Researcher: The target is a helix-turn-helix transcriptional regulator from Megamonas.

Target sequence: MSRLQVFILAELNVAQAFKKVRGITVKELADRIPIKSPVDTVYRNIKILIDEGFVEKGIKVGKSDSYYITEAGIVALKKEKN

Starting antibody Fv: VH: QVQLQESGPGLVKPSETLSLTCTVSGGSISSSSYHWGWIRQPPGKGLEWIGSILSSRNTNYNPSLKSRVTISVDTSKNQFSLKMNSMTAADTAVYYCAREDDPYDYSRGYYITGPFAYWGQGTLVTVSS VL: QSALTQPPSVSGAPGQRVAISCTGSSADLSDSNSVHWYQQLPRTAPKLLIYGDDLRPSGVPDRFSGSQSGTSASLVITGLQPEDEADYFCQSVVNGSNDVVFGTGTKVTVL

Backbone model:
């Protein structure tokens, strides 16, 4: 996993975004992760994490899609801590 | 350029199961985070969303149809499919597959939920005894 | 189950302005919902015409415009052309569920 992908998973985990109803938008993630990254770069990495099974789309927040971390994503994040 | 094509029988007997397949070309169903949807239109009538599937197998179904609908993905064939049980004459319609996008709003700075940007040609399914 | 309500038909002469309303419950259409619009020419698939209330995909003429206020949205066609004769549908994503709902459809006739 890239460094940005680890930060995305970590932020979803800290925010307790574990379910569809607790999903976070790309814009909110881009604002909250500790690396300053363009919104479209965060979006492309979220798509990669979805394809890997670590992130899923949640229920929309306002007019935007939201995203949450899967159990597989949490396991992958724990491996990076060690 | 992404293209979608429906395939399946045009005639189904009452009480039987409809099985349709959508073949995706010009893009990969497994390499994207798009929702892939089924929408139907009875002759001379409006559009009804049947359901959508995310490439990761997360599904969402129209509550009025949920008990008899299954949508699935076959990534090896770059296809997604619709099964609808217990067909009746009321289910006679043109069936479309479509890709649900989340386009960027440049003026507001976020990604927008849910337009269907790409559609198949549609296939007429008649339910007749 | 639910549908967004549209007038069944509107008409105008070439060069005129027509407007199509789209209304729904607050769950289906509010300030928290984007409204999308589709054009369906006879015997063809729907084509995305407007998304995000007021944005035009590439290739859609600027005589098509959209707006949304409260539980109502509107598609406006100015400079009406004969090729604009089609069915038009609005669509939203329902709050709290991501369910998709379409409008009842409006036939535009060019006189």
């Amino acid at each position: 996993m890239s460094r940005l992908q680890v930060f995305i998973l970590a932020e979803l985990n800290v925010a307790q975004a574990f379910k569809k109803v607790r999903g976070i938008t790309v814009k909110e993630l881009a604002d909250r992760i500790p690396i300053k990254s363009p919104v479209d770069t965060v979006y492309r990495n979220i798509k990669i994490l979805i394809d890997e099974g670590f992130v899923e789309k949640g229920i929309k927040v306002g007019k935007s899609d939201s995203y949450y971390i899967t159990e597989a994503g949490i396991v992958a994040l724990k491996k990076e801590k060690n | 350029q992404v293209q979608l094509q429906e395939s399946g029988p045009g005639l189904v007997k009452p009480s039987e199961t409809l099985s349709l397949t959508c073949t995706v070309s010009g893009g990969s169903i497994s390499s994207s985070s798009y929702h892939w949807g089924w929408i139907r239109q009875p002759p001379g009538k409006g559009l009804e969303w049947i359901g959508s599937i995310l490439s990761s197998r997360n599904t969402n179904y129209n509550p009025s149809l949920k008990s008899r609908v299954t949508i699935s993905v076959d990534t090896s064939k770059n296809q997604f499919s619709l099964k609808m049980n217990s067909m009746t004459a009321a289910d006679t319609a043109v069936y479309y597959c479509a890709r649900e996008d989340d386009p960027y709003d440049y003026s507001r700075g976020y990604y927008i939920t849910g337009p269907f940007a790409y559609w198949g040609q549609g296939t007429l399914v008649t339910v007749s005894s | 189950q639910s549908a967004l309500t549209q007038p069944p038909s509107v008409s105008g002469a070439p060069g005129q302005r027509v407007a199509i309303s789209c209304t729904g419950s607050s769950a289906d259409l509010s300030d928290s919902n984007s409204v999308h619009w589709y054009q369906q020419l006879p015997r063809t698939a729907p084509k995305l015409l407007i998304y995000g209330d007021d944005l035009r995909p590439s290739g859609v003429p600027d005589r098509f415009s959209g707006s949304q206020s409260g539980t109502s949205a509107s598609l406006v066609i100015t400079g009406l052309q004969p090729e604009d004769e089609a069915d038009y549908f609005c669509q939203s994503v329902v709050n709290g569920s991501n369910d998709v709902v379409f409008g009842t459809g409006t036939k535009v006739t060019v006189l």

Modeller: The structures and binding effects are model predictions, and experiments might show otherwise.

Researcher: Numbering each chain sequentially, with H: for heavy, L: for light and no prefix for the target, the first step is H:L54Q with L:N95G. H:L54 grazes I50 and K57, while L:N95 hydrogen-bonds to K60. What happens?

Modeller: A large predicted loss. H:Q54 bonds to the K47 backbone and rests against D51, but L:G95 makes no lasting contact. The binder shifts, losing the packing of H:H35 on K57 and the backbone bond from H:Y111 to S64. Either substitution could be responsible.

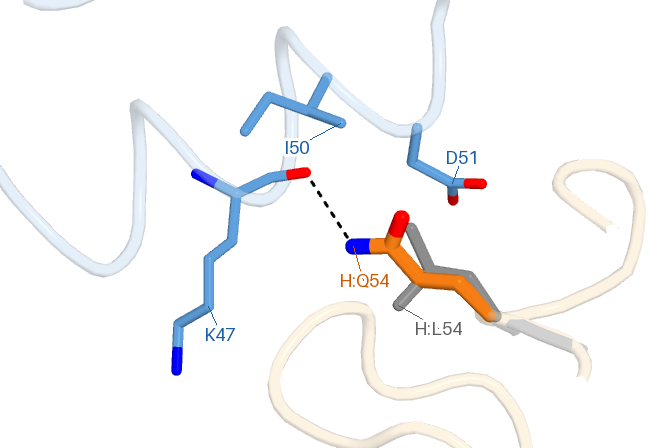
H:L54Q near K47, I50 and D51, with the old binder overlaid on the new pose; old side chains are gray, new ones orange and target residues blue. Here and below, any dashes link polar atoms that lie close in one sampled model; the discussion ignores those that don't recur across predictions.

Researcher: What about H:L54S with L:N95F, replacing that same leucine and K60-bonding asparagine?

Modeller: This pair is expected to hurt badly. No reliable pose emerges, so there are no new contacts to interpret, and we keep the starting design.

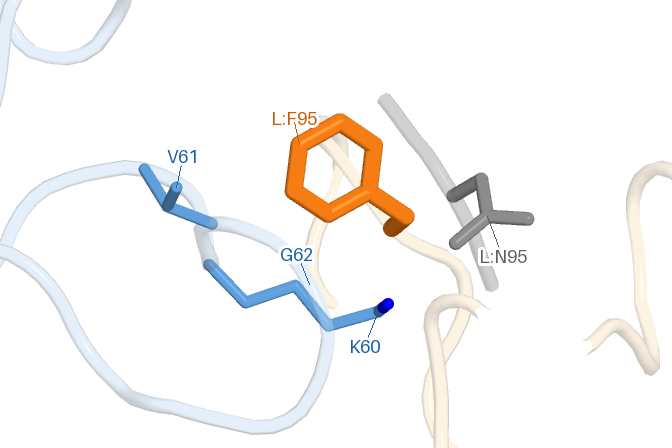
L:N95F near K60, V61 and G62, overlaid on the earlier pose.

Researcher: L:S32, in CDR-L1, bonds to K60 through its backbone. How does L:S32Y fare?

Modeller: It comes out level in the prediction and is not kept. Tyrosine preserves the bond, which needs no particular side chain, and adds packing on G62 that apparently contributes little.

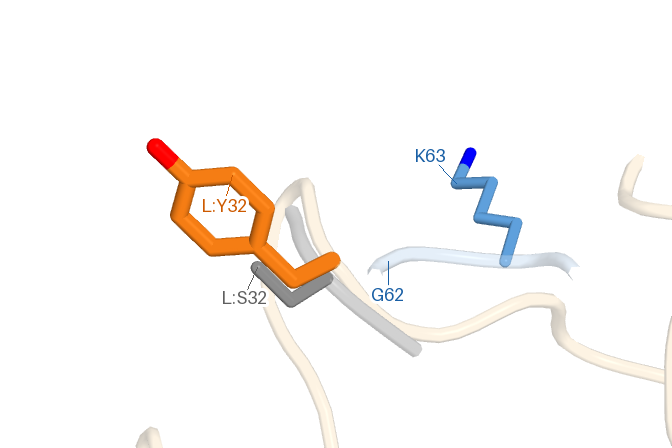
L:S32Y beside G62 and K63.

Researcher: Next comes H:S33T with L:N95Q. The serine only brushes K47, and the asparagine has its K60 bond.

Modeller: Together they are predicted to diminish binding sharply. H:T33 settles against K47 and I50 and makes a backbone bond to K57, but L:Q95 hardly meets K60. Every variant replacing L:N95 has fared poorly, suggesting that its short amide suits this lysine, though it never changes alone.

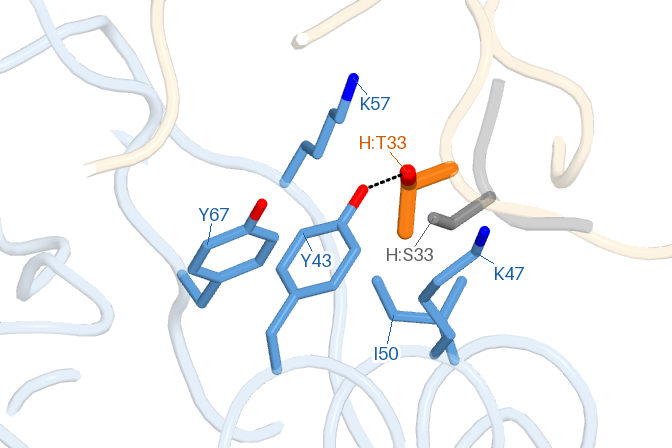
H:S33T among Y43, K47, I50, K57 and Y67.

Researcher: In CDR-H3, H:Y111 lies against V39 and Y43, with a backbone bond to S64. What does H:Y111R do?

Modeller: It falls far behind in the prediction, with no dependable pose. A flexible, charged arginine is probably a poor substitute for a flat ring on this hydrophobic patch.

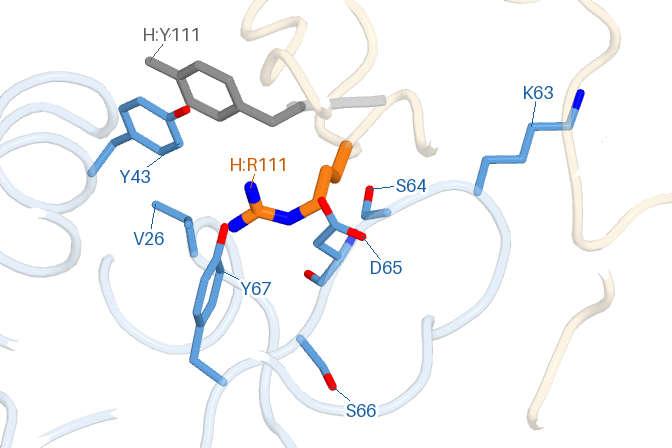
H:Y111R near Y43, S64 and D65, overlaid on the earlier pose.

Researcher: And H:S33Q with L:N33S? H:S33 skims K47, while L:N33 skims K60 and K63.

Modeller: A predicted gain, making this the current lead. H:Q33 touches Y43 and K47 only lightly, and L:S33 forms a backbone hydrogen bond to K63. The smaller serine may let its loop approach more closely, but the two effects cannot be separated.

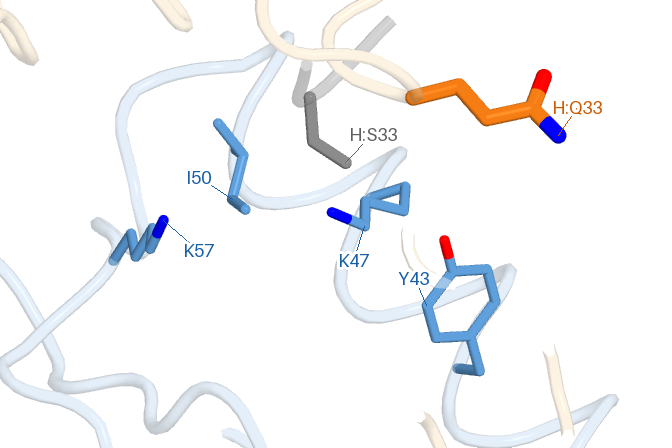
H:S33Q near Y43, K47, I50 and K57.

Researcher: In the current lead, H:D102 packs against and hydrogen-bonds to Y43, and forms a salt bridge with K47, although it sits near the like-charged D65. What about H:D102N?

Modeller: That is expected to hurt greatly. Asparagine retains the packing but loses both the hydrogen bond and the salt bridge. Those interactions seem to outweigh any repulsion from D65.

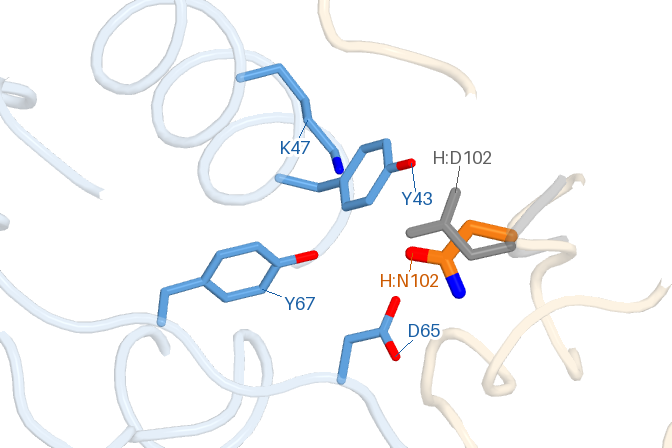
H:D102N with Y43, K47, D65 and Y67.

Researcher: Does H:D102R, replacing the same aspartate between Y43, K47 and D65, behave differently?

Modeller: It is another large predicted loss, this time without a trustworthy pose. Arginine might pair with D65, but would also bring bulk and positive charge toward K47. Both replacements suggest that this site prefers a carboxylate, so aspartate stays.

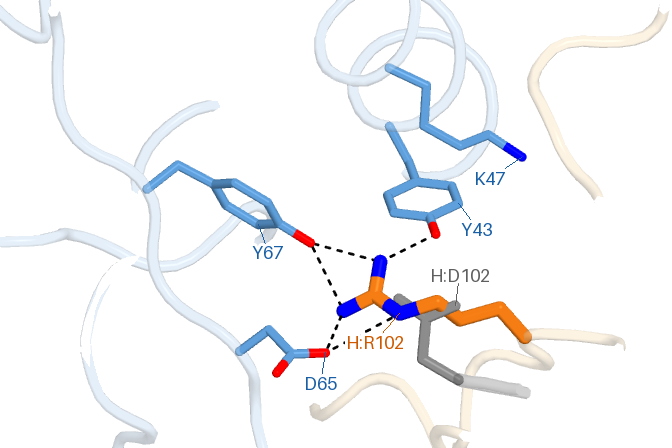
H:D102R with Y43, K47, D65 and Y67.

Researcher: Consider H:T59Y with L:V93Q. The threonine has no persistent target contact, and the valine rests on K60.

Modeller: The pair comes out behind in the prediction. H:Y59 still makes no lasting contact and L:Q93 still packs against K60, so the contacts leave the drop unexplained.

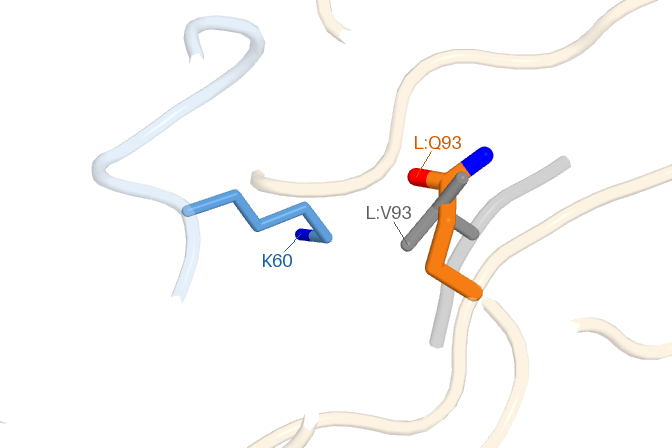
L:V93Q beside K60.

Researcher: H:N60, in CDR-H2, has no consistent partner on the target. What follows from H:N60D?

Modeller: It is predicted to boost binding and joins the current lead. Aspartate forms salt bridges with K20 and K57, so adding negative charge at almost unchanged size likely explains the benefit. Elsewhere, H:S32 gains a backbone bond to K47, while H:D102 loses its salt bridge to that lysine and H:Y111 its packing on V26.

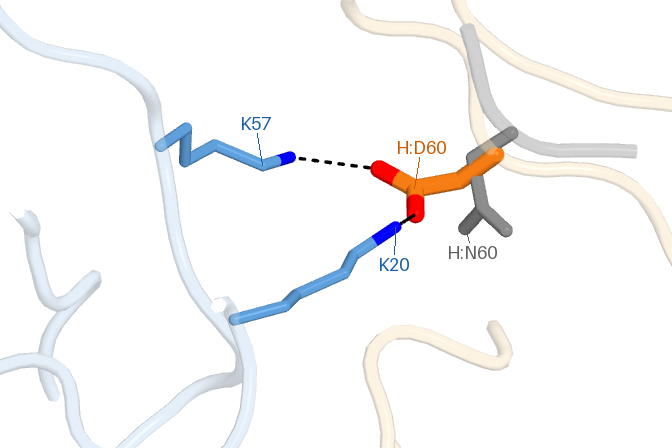
H:N60D with K20 and K57.

Researcher: How about L:S34H with L:S97A? L:S34 just reaches K63, and L:S97 grazes I59 and K60.

Modeller: Predicted binding is essentially unchanged, and neither is kept. L:H34 packs against K63 and bonds to its backbone, while the L:A97 backbone bonds to K57. The pose moves, bringing H:Q33 onto R44 but breaking the contacts of H:S32 with K47 and I50 and the H:H35 bond to K57. These exchanges may simply cancel.

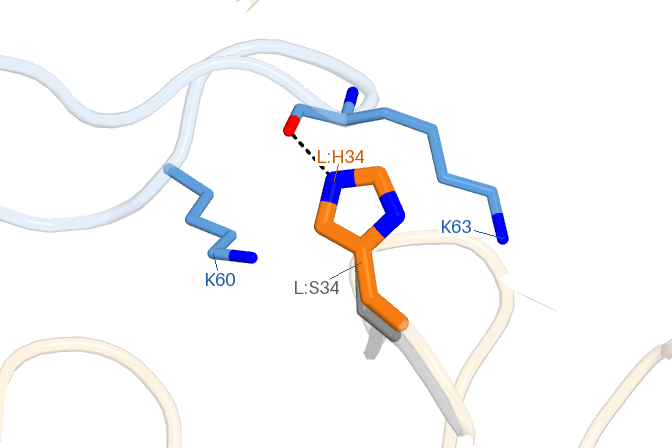
L:S34H near K60 and K63, with the old binder overlaid on the new pose.

Researcher: Now H:H35S with H:L54F. In the current lead, the histidine packs against and hydrogen-bonds to K57, and the leucine rests on I50.

Modeller: This step is expected to help, and both substitutions carry forward. H:S35 keeps the K57 bond, while H:F54 spreads across I50, E56 and K57. H:N58 and the H:T59 backbone gain bonds to K20, though H:D60 gives up its bridge to K57. Perhaps serine makes room for a ring that covers more nonpolar surface, but neither change is tested alone.

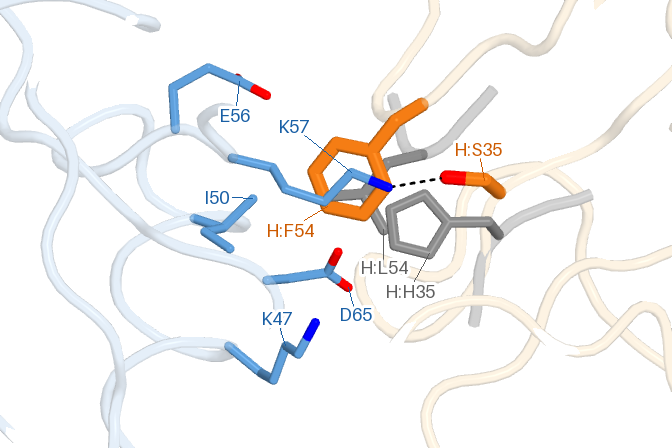
H:L54F and H:H35S among K47, I50, E56, K57 and D65.

Researcher: L:S97 sits at the edge of I59 and K60. What is the result of L:S97D?

Modeller: It is predicted to diminish binding considerably. Aspartate forms a salt bridge with K20, but the binder shifts. H:S32 loses its hold on K47 and I50, and H:F54 moves off E56 toward K47 and D51. The new charge pair may pull the antibody out of a better overall fit.

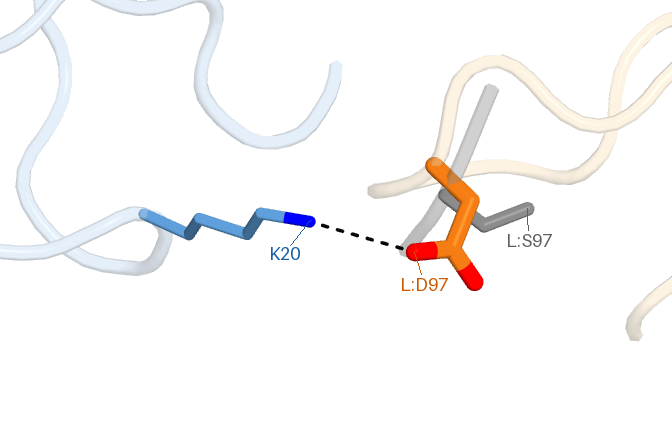
L:S97D near K20, with the old binder overlaid on the new pose.

Researcher: Take H:Q33D with H:T113D. The glutamine brushes Y43 and K47. The threonine packs against K60, K63 and S64, shares a backbone bond with K63 and hydrogen-bonds to D65.

Modeller: They come out far behind in the prediction. H:D33 remains peripheral. H:D113 keeps the backbone bond but replaces the hydrogen bond to D65 with a close approach of negative charges, and H:F54 loses E56. Repulsion is a plausible cause, although H:Q33D may contribute.

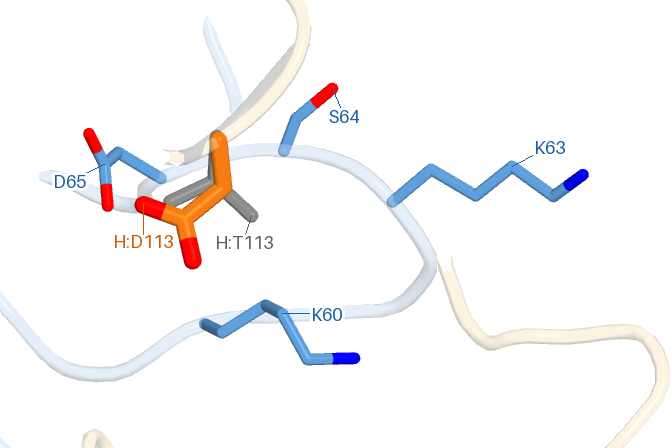
H:T113D among K60, K63, S64 and D65.

Researcher: H:G109, in CDR-H3, has only glancing contact with K27 and V39. What does H:G109Y bring?

Modeller: A predicted loss. Tyrosine engages those residues no more closely, so the contacts offer no explanation. The loop may need glycine's backbone freedom.

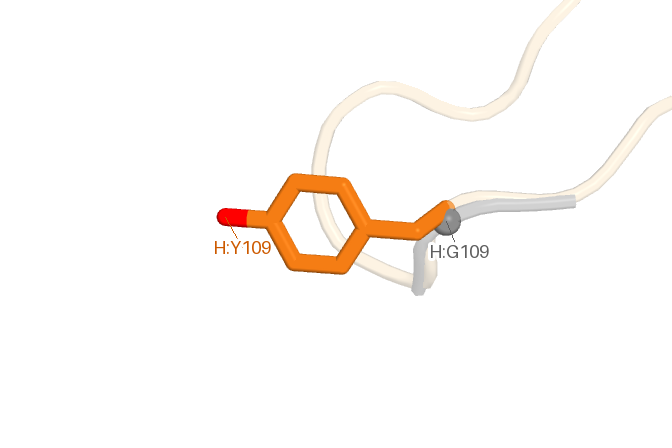
H:G109Y, with no target residue close enough to be drawn.

Researcher: Which design is best overall?

Modeller: The one carrying H:S33Q, H:H35S, H:L54F, H:N60D and L:N33S. It comes out far ahead of the start in the prediction, with a confidently modelled interface.

Final sequence: VH: QVQLQESGPGLVKPSETLSLTCTVSGGSISSSQYSWGWIRQPPGKGLEWIGSIFSSRNTDYNPSLKSRVTISVDTSKNQFSLKMNSMTAADTAVYYCAREDDPYDYSRGYYITGPFAYWGQGTLVTVSS VL: QSALTQPPSVSGAPGQRVAISCTGSSADLSDSSSVHWYQQLPRTAPKLLIYGDDLRPSGVPDRFSGSQSGTSASLVITGLQPEDEADYFCQSVVNGSNDVVFGTGTKVTVL

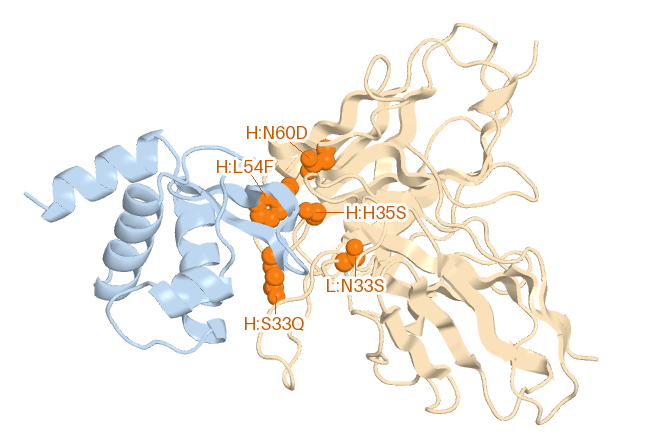
The final complex, with the target pale blue, the binder pale orange and side chains that differ from the start as orange spheres.

Researcher: What does this target want from a binder?

Modeller: At the helical patch, the predictions favor an aromatic H:Y111 against V39 and Y43, with an acidic H:D102 bonding to Y43. Across I50, E56 and K57, they favor the ring of H:F54 paired with a small, polar H:S35. H:S32 bonds to K47 and D51, while H:D60 and H:N58 supply an acid and an amide for K20.

Along the stretch from G58 to D65, they favor neutral polar side chains at H:T113, L:N95 and L:N98, backbone bonds from L:S32 and L:S33, and packing from L:V93 and H:Y110. L:D53 provides the countercharge for K63.

They disfavor arginine at H:102 or H:111, a neutral amide at H:102, tyrosine at H:109 and, less certainly, replacing L:N95. Although the surface is rich in lysine, acids need careful placement: aspartate is favored at H:60, where it reaches K20, but disfavored at L:97, where the pose shifts, and probably at H:113, where it faces D65.